The target is a DUF7222 domain-containing protein from Bacteroidota, possibly just one domain of it.

Target sequence: MSTTRNISEKKLKKQLQKVLAENPNTVKACVIQEAFDYHNITDFFEDLLQNGCSSGMISSLIYYRDTEKFFDFHYEEIMDLKTEFEESTGEVMHIPHQLKNHLAWFSFEQVAYDLADFLGLEI

Starting binder sequence: LKKIFDLLLENSSPRDRKFVKKFRKKFGDEDNPDIKFFLIFLLVIFLRKRGNDIDDEEVIKILKEEQ

Every structure and binding outcome described here comes from computation rather than experiment.

## Trial 1: Positions 15, 23 and 42

What do p.Arg15Leu, p.Phe23Ser and p.Leu42Pro do to the starting binder? By the model, they make it far less likely to bind, so the start remains the working design. Originally, Arg15 forms salt bridges with target Asp114 and Asp117, Phe23 rests on target His102 and Trp105, and Leu42 meets target Phe106. The variant cannot be placed reliably. Losing those contacts could be responsible, as could putting proline in a helix.

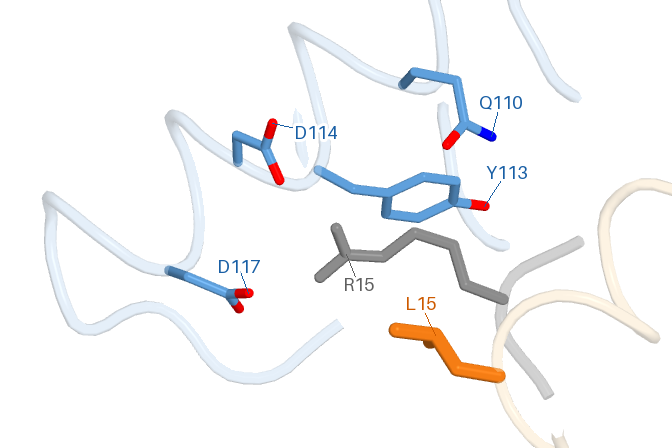
Binder p.Arg15Leu near target Asp114 and Asp117, with the old side chain gray, the new one orange and target residues blue. Throughout, dashed lines are the polar contacts of just the one model drawn; only those that persist from model to model count as bonds in the text.

## Trial 2: Position 57

Does p.Glu57Asn help? The predicted chance of binding is about the same, and the replacement is not kept. Asparagine removes a negative charge close to target Glu84 but finds no steady partner. Binder Arg48 gains a salt bridge to target Glu77 while some packing on target Leu81 disappears, so the effects may cancel.

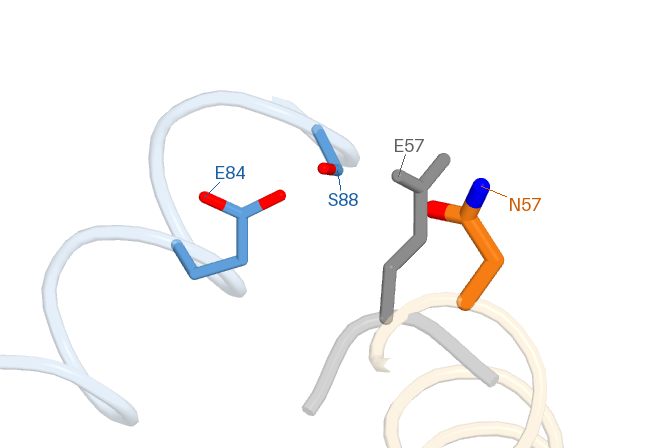
Binder p.Glu57Asn beside target Glu84 and Ser88.

## Trial 3: Position 37

How does p.Phe37Glu fare? The model finds this variant far less likely to bind. Phe37 sits among target Ile78, Leu81, Met93, Pro96 and Leu99, and with glutamate no dependable complex emerges. Burying a charge in such oily surroundings is probably too costly.

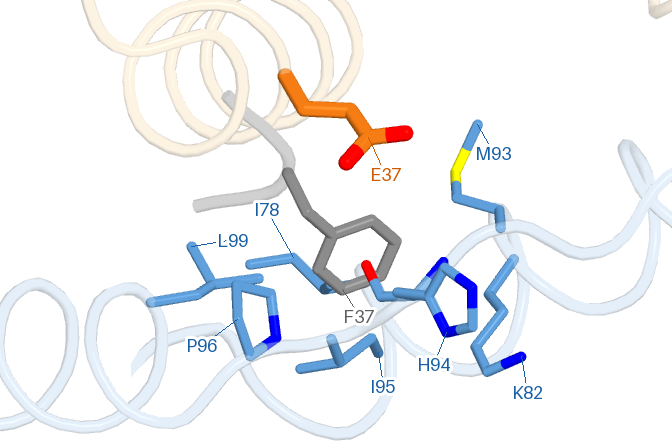
Binder p.Phe37Glu with target Ile78, Met93, Pro96 and Leu99.

## Trial 4: Position 19

What about p.Phe19Asn? Binding becomes far less likely in the model. Phe19, on the binder's second helix, lies against target Trp105 and Phe106, whereas the variant has no trustworthy placement. A small polar amide presumably cannot cover those rings as phenylalanine does.

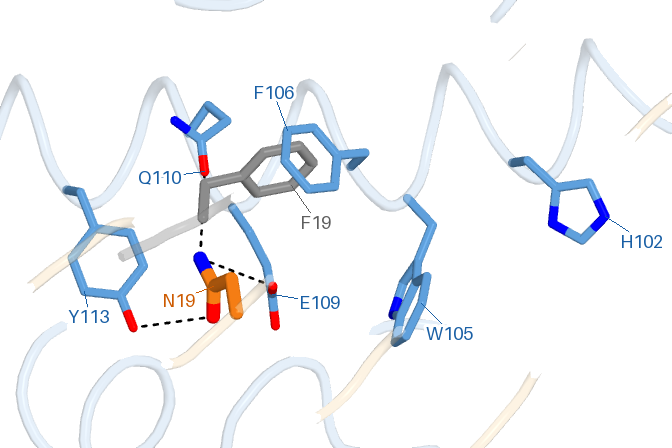
Binder p.Phe19Asn beside target Trp105 and Phe106.

## Trial 5: Positions 18, 38 and 56

What happens with p.Lys18Leu, p.Phe38Thr and p.Asp56Ser? The result is more likely to bind, by the model, and becomes the working design.

Ser56 hydrogen-bonds to target Glu84, where aspartate had placed one acid against another. Thr38 touches target Pro96, giving up phenylalanine's contacts with target Leu99, His102 and Leu103, while position 18 still only grazes the surface. The whole binder also shifts, bringing its Phe19 against target Glu109 and Tyr113. Relief of charge repulsion may contribute, but no single replacement can take the credit.

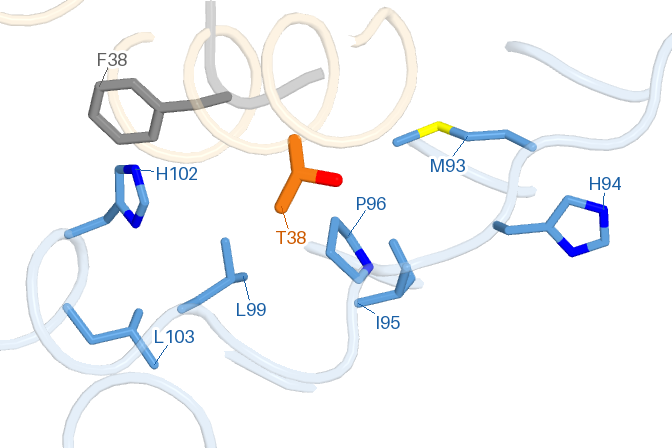
Binder p.Phe38Thr with target Pro96, Leu99, His102 and Leu103.

## Trial 6: Position 60

Does the larger side chain of p.Ile60Phe matter? The modelled likelihood of binding hardly moves, and Ile60 stays. Both residues reach target Glu84 and Phe85 from the fourth helix. The ring also touches target Leu81, with no evident benefit.

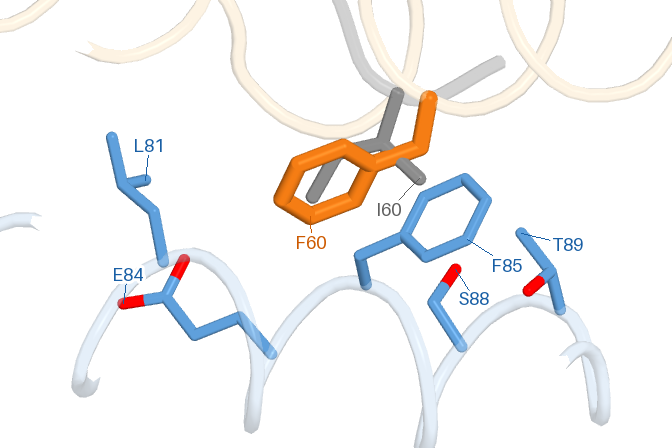
Binder p.Ile60Phe near target Leu81, Glu84 and Phe85.

## Trial 7: Positions 37, 53 and 63

Where do p.Phe37Ile, p.Asp53Asn and p.Leu63Ile lead? They give a binder predicted to be more likely to bind, and all three enter the working design. Ile37 keeps the contacts with target Phe85 and Met93 that Phe37 makes in the shifted binder, suggesting that a nonpolar chain suffices without a ring. Ile63 just brushes target Phe85, and loop position 53 has no steady partner before or after. Binder Asp34 picks up target Pro96, but these small changes do not clearly explain the gain.

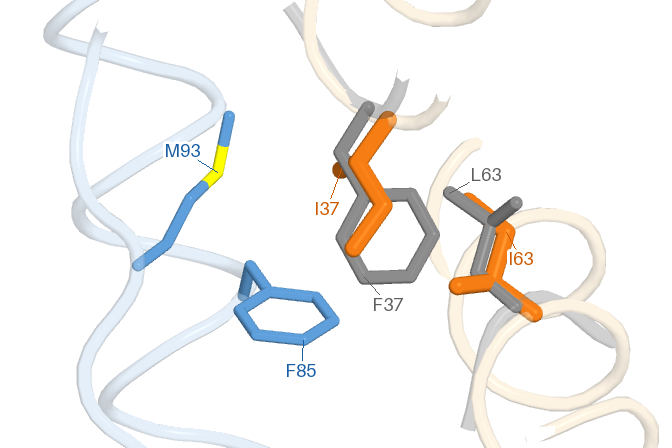
Binder p.Phe37Ile and p.Leu63Ile with target Phe85 and Met93.

## Trial 8: Positions 15, 23 and 33

What comes of p.Arg15Lys, p.Phe23Val and p.Pro33Lys? By the model, binding is about as likely as before, and none is retained. Lys15 preserves the salt bridge to target Asp117, and Val23 still meets target Trp105 and Phe106, so similar chemistry may be enough at both sites. Lys33 adds a salt bridge to target Glu91 without lifting the combination.

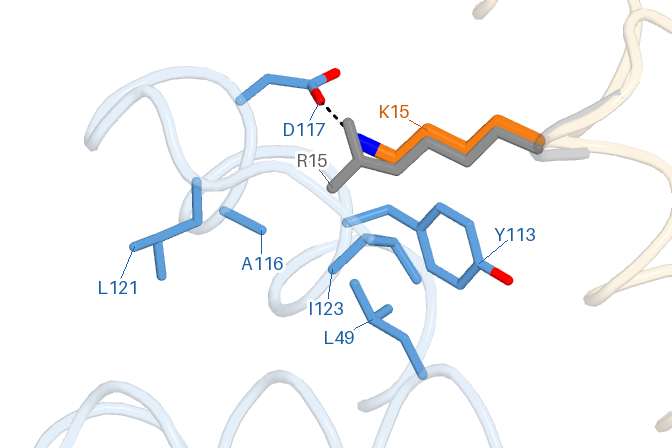
Binder p.Arg15Lys near target Tyr113 and Asp117.

## Trial 9: Positions 18, 22 and 38

Do p.Leu18Lys, p.Lys22Arg and p.Thr38Ile improve matters? Together they leave the binder less likely to bind in the model. Lys18 gains a hydrogen bond to target Gln50, Arg22 keeps the salt bridge to target Glu109, and Ile38 trades target Pro96 for Leu81, Met93 and Leu99. Losses elsewhere may outweigh these contacts: binder Phe41 leaves target Phe85, and binder Ser56 loses its bond to target Glu84.

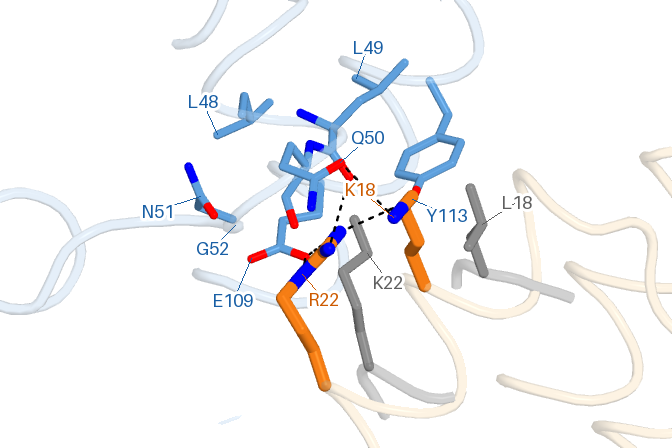
Binder p.Lys22Arg and p.Leu18Lys with target Leu49, Gln50, Glu109 and Tyr113.

## Trial 10: Positions 15, 22 and 56

How about p.Arg15Pro, p.Lys22Arg and p.Ser56Asn? The computed chance of binding is essentially level, so the working design stands. Pro15 gives up the salt bridge to target Asp117 and touches target Ile123, while Asn56 swaps the hydrogen bond to target Glu84 for contact with target Leu81. Neither polar link appears indispensable. Arg22 again pairs with target Glu109, hinting that it does not cause the previous decline by itself.

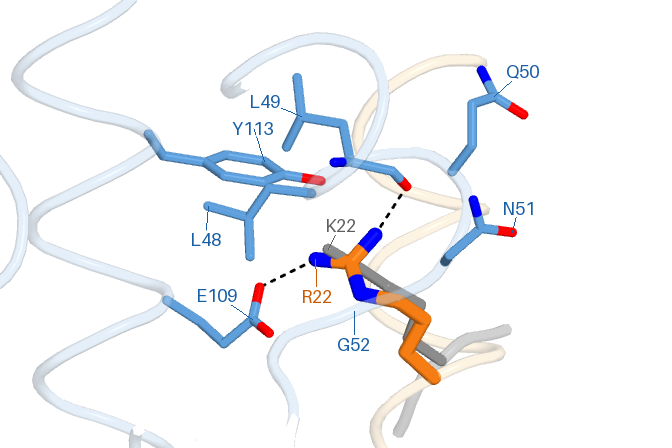
Binder p.Lys22Arg beside target Leu49, Asn51, Gly52 and Glu109.

## Trial 11: Positions 19, 43 and 60

What is the effect of p.Phe19Tyr, p.Leu43Met and p.Ile60Val? This variant is less likely to bind, by the model. All three keep their packing partners, including target Phe106 for Met43 and target Glu84 and Phe85 for Val60. Tyr19 does lose a backbone hydrogen bond to target Tyr113, but the contacts point to no clear cause.

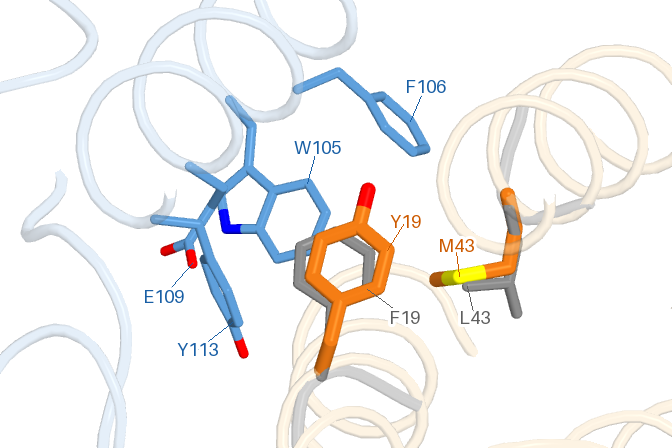
Binder p.Phe19Tyr and p.Leu43Met with target Trp105, Phe106 and Tyr113.

## Trial 12: Position 41

What does p.Phe41Thr do alone? The model makes binding far less likely. From the third helix, Phe41 spans target Leu81, Phe85 and Met93, of which threonine reaches only Phe85. Binder Asp34, Ile37 and Thr38 lose contacts too, suggesting that the ring helps seat this whole stretch.

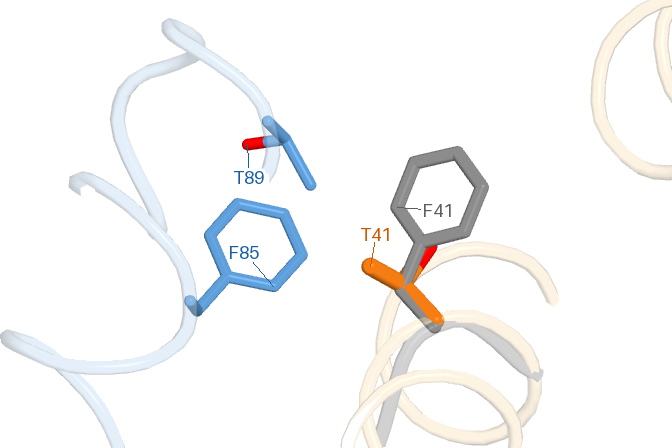
Binder p.Phe41Thr near target Phe85 and Thr89.

## Trial 13: Position 43

Does p.Leu43Phe make a difference? The variant is predicted to be about equally likely to bind, and Leu43 remains. Either side chain lies against target Phe106, so leucine seems to supply enough nonpolar surface already.

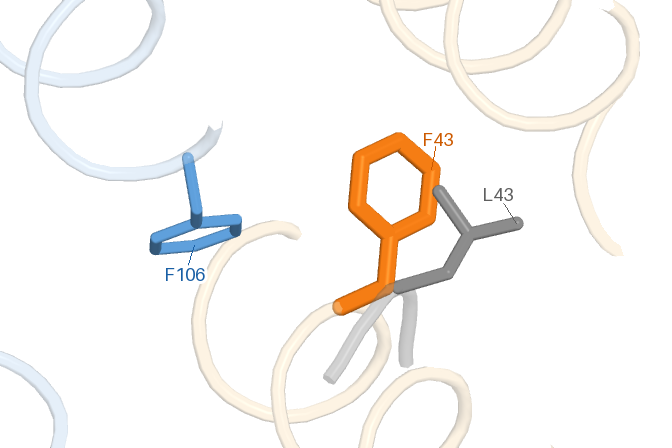
Binder p.Leu43Phe beside target Phe106.

## Trial 14: Position 41 again

How does the bigger ring of p.Phe41Trp fare? It leaves the design less likely to bind, according to the model. Tryptophan still touches target Leu81, Phe85 and Met93, but binder Thr38, Ile45 and Ile60 lose packing nearby. The extra bulk may nudge them off the surface.

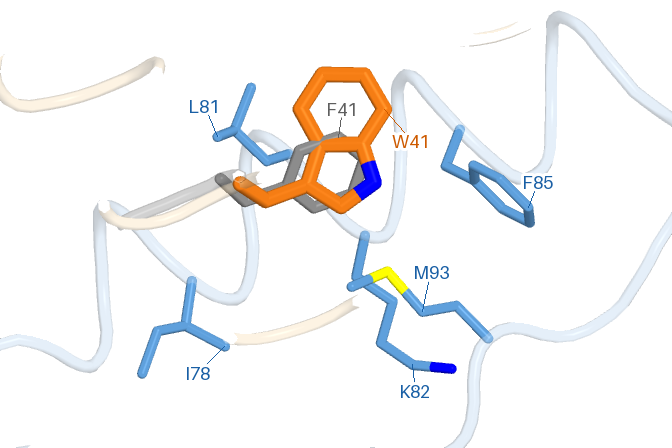
Binder p.Phe41Trp with target Leu81, Phe85 and Met93.

## Trial 15: Positions 23, 27 and 50

What follows from p.Phe23Glu, p.Phe27Tyr and p.Arg50Glu? Binding is predicted to be far less likely. In the working design, both phenylalanines lean on target Trp105, and Arg50 forms a salt bridge with target Asp117. The variant finds no convincing arrangement. An acid facing aromatic rings and a charge reversal beside aspartate are both plausible causes, though neither is isolated.

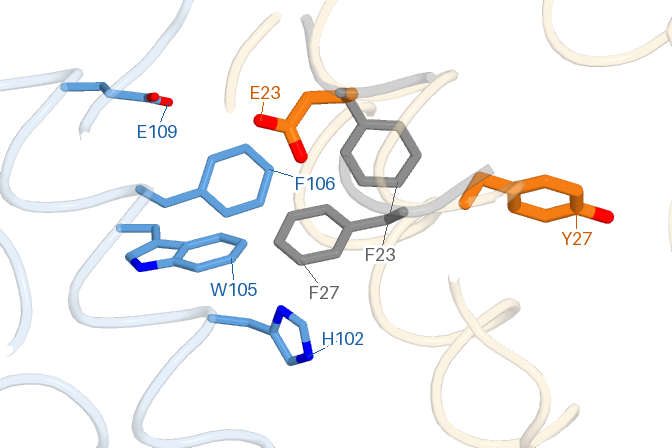
Binder p.Phe23Glu and p.Phe27Tyr near target His102, Trp105 and Phe106.

## Trial 16: Positions 41, 43 and 64

What about p.Phe41Met, p.Leu43Phe and p.Lys64Asn? By the model, the combination is far less likely to bind. Met41 holds target Leu81 but lets go of Phe85 and Met93, and Asn64 lacks lysine's hydrogen bond to the backbone of target Thr89. Phe43 still meets target Phe106 and is neutral alone, so suspicion falls on the other two replacements.

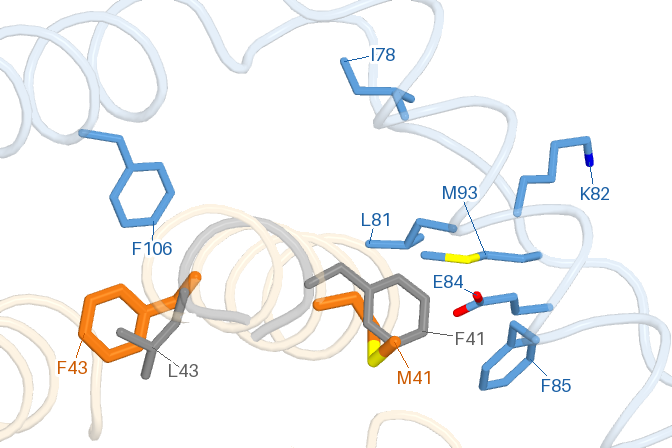
Binder p.Phe41Met and p.Leu43Phe with target Leu81, Phe85, Met93 and Phe106.

## Trial 17: Position 46

What happens with p.Phe46Ile? The binder is more likely to bind, by the model, and this becomes the working design. Phe46 contacts target Phe106, Gln110 and Tyr113, whereas Ile46 sits against target Phe70 and Phe106. The compact, branched chain may fit better by those rings. Elsewhere, binder Leu42 reaches target His74 and binder Lys26 hydrogen-bonds to target Ser55, although binder Phe19 parts from target Tyr113.

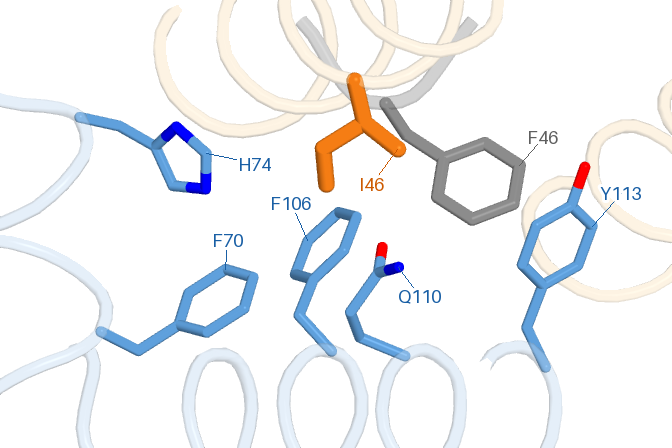
Binder p.Phe46Ile with target Phe70, Phe106, Gln110 and Tyr113.

## Trial 18: Positions 23, 26 and 41

How do p.Phe23Leu, p.Lys26Asn and p.Phe41Lys turn out? The model judges the variant far less likely to bind. Leu23 loses target Trp105, Asn26 loses the bond to target Ser55, and the binder shifts. Lys41 forms a salt bridge with target Glu91 but abandons target Leu81 and Met93, probably a poor exchange for nonpolar packing.

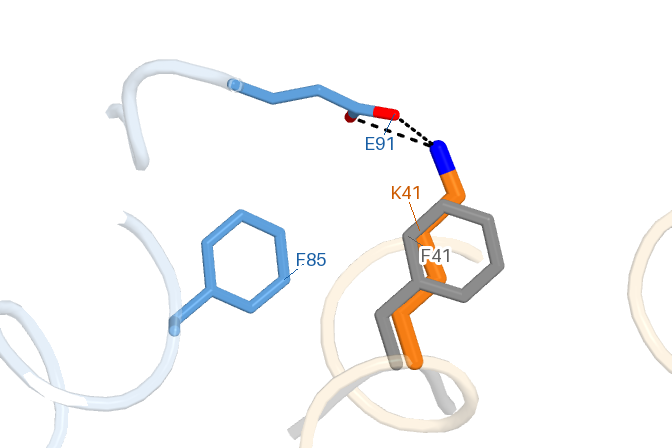
Binder p.Phe41Lys near target Phe85 and Glu91.

## What this target wants

The best design comes from trial 17 and is far more likely to bind than the start, by the model. It carries p.Lys18Leu, p.Phe37Ile, p.Phe38Thr, p.Phe46Ile, p.Asp53Asn, p.Asp56Ser and p.Leu63Ile.

Final binder sequence: LKKIFDLLLENSSPRDRLFVKKFRKKFGDEDNPDIKITLIFLLVIILRKRGNNIDSEEVIKIIKEEQ

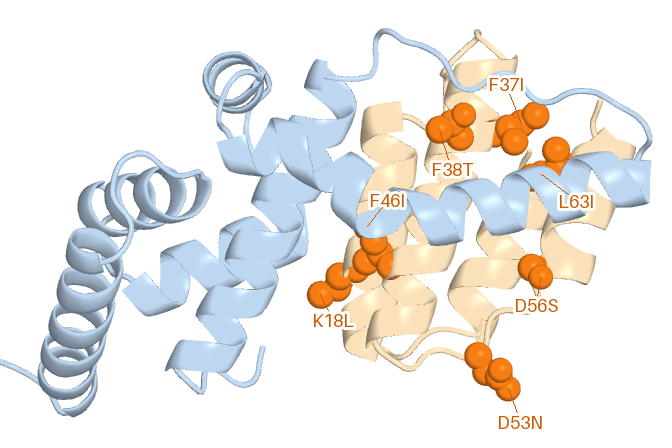
The final complex, with the target pale blue, the binder pale orange and side chains that differ from the start as orange spheres.

The predictions favor covering two nonpolar patches. Around target Trp105 and Phe106, the binder uses Phe19, Phe23 and Phe27, with valine tolerated at 23 in one combination and isoleucine preferred to phenylalanine at 46. Around target Leu81, Phe85 and Met93, the predictions favor a nonpolar residue at binder position 37 and phenylalanine at 41, where every variant with another residue fares worse.

Polar contacts border these patches: binder Arg15, Lys22 and Lys49 pair with target Asp117, Glu109 and Glu77, respectively, and binder Ser56 bonds to target Glu84. Positions 15 and 56 look adaptable, and extra salt bridges or larger rings bring no automatic gain. Above all, the predictions argue against charged or small polar side chains at binder positions 19, 37 and 41. Less certainly, because those replacements come in groups, they also discourage polar residues at 23, an acid at 50 and proline at 42.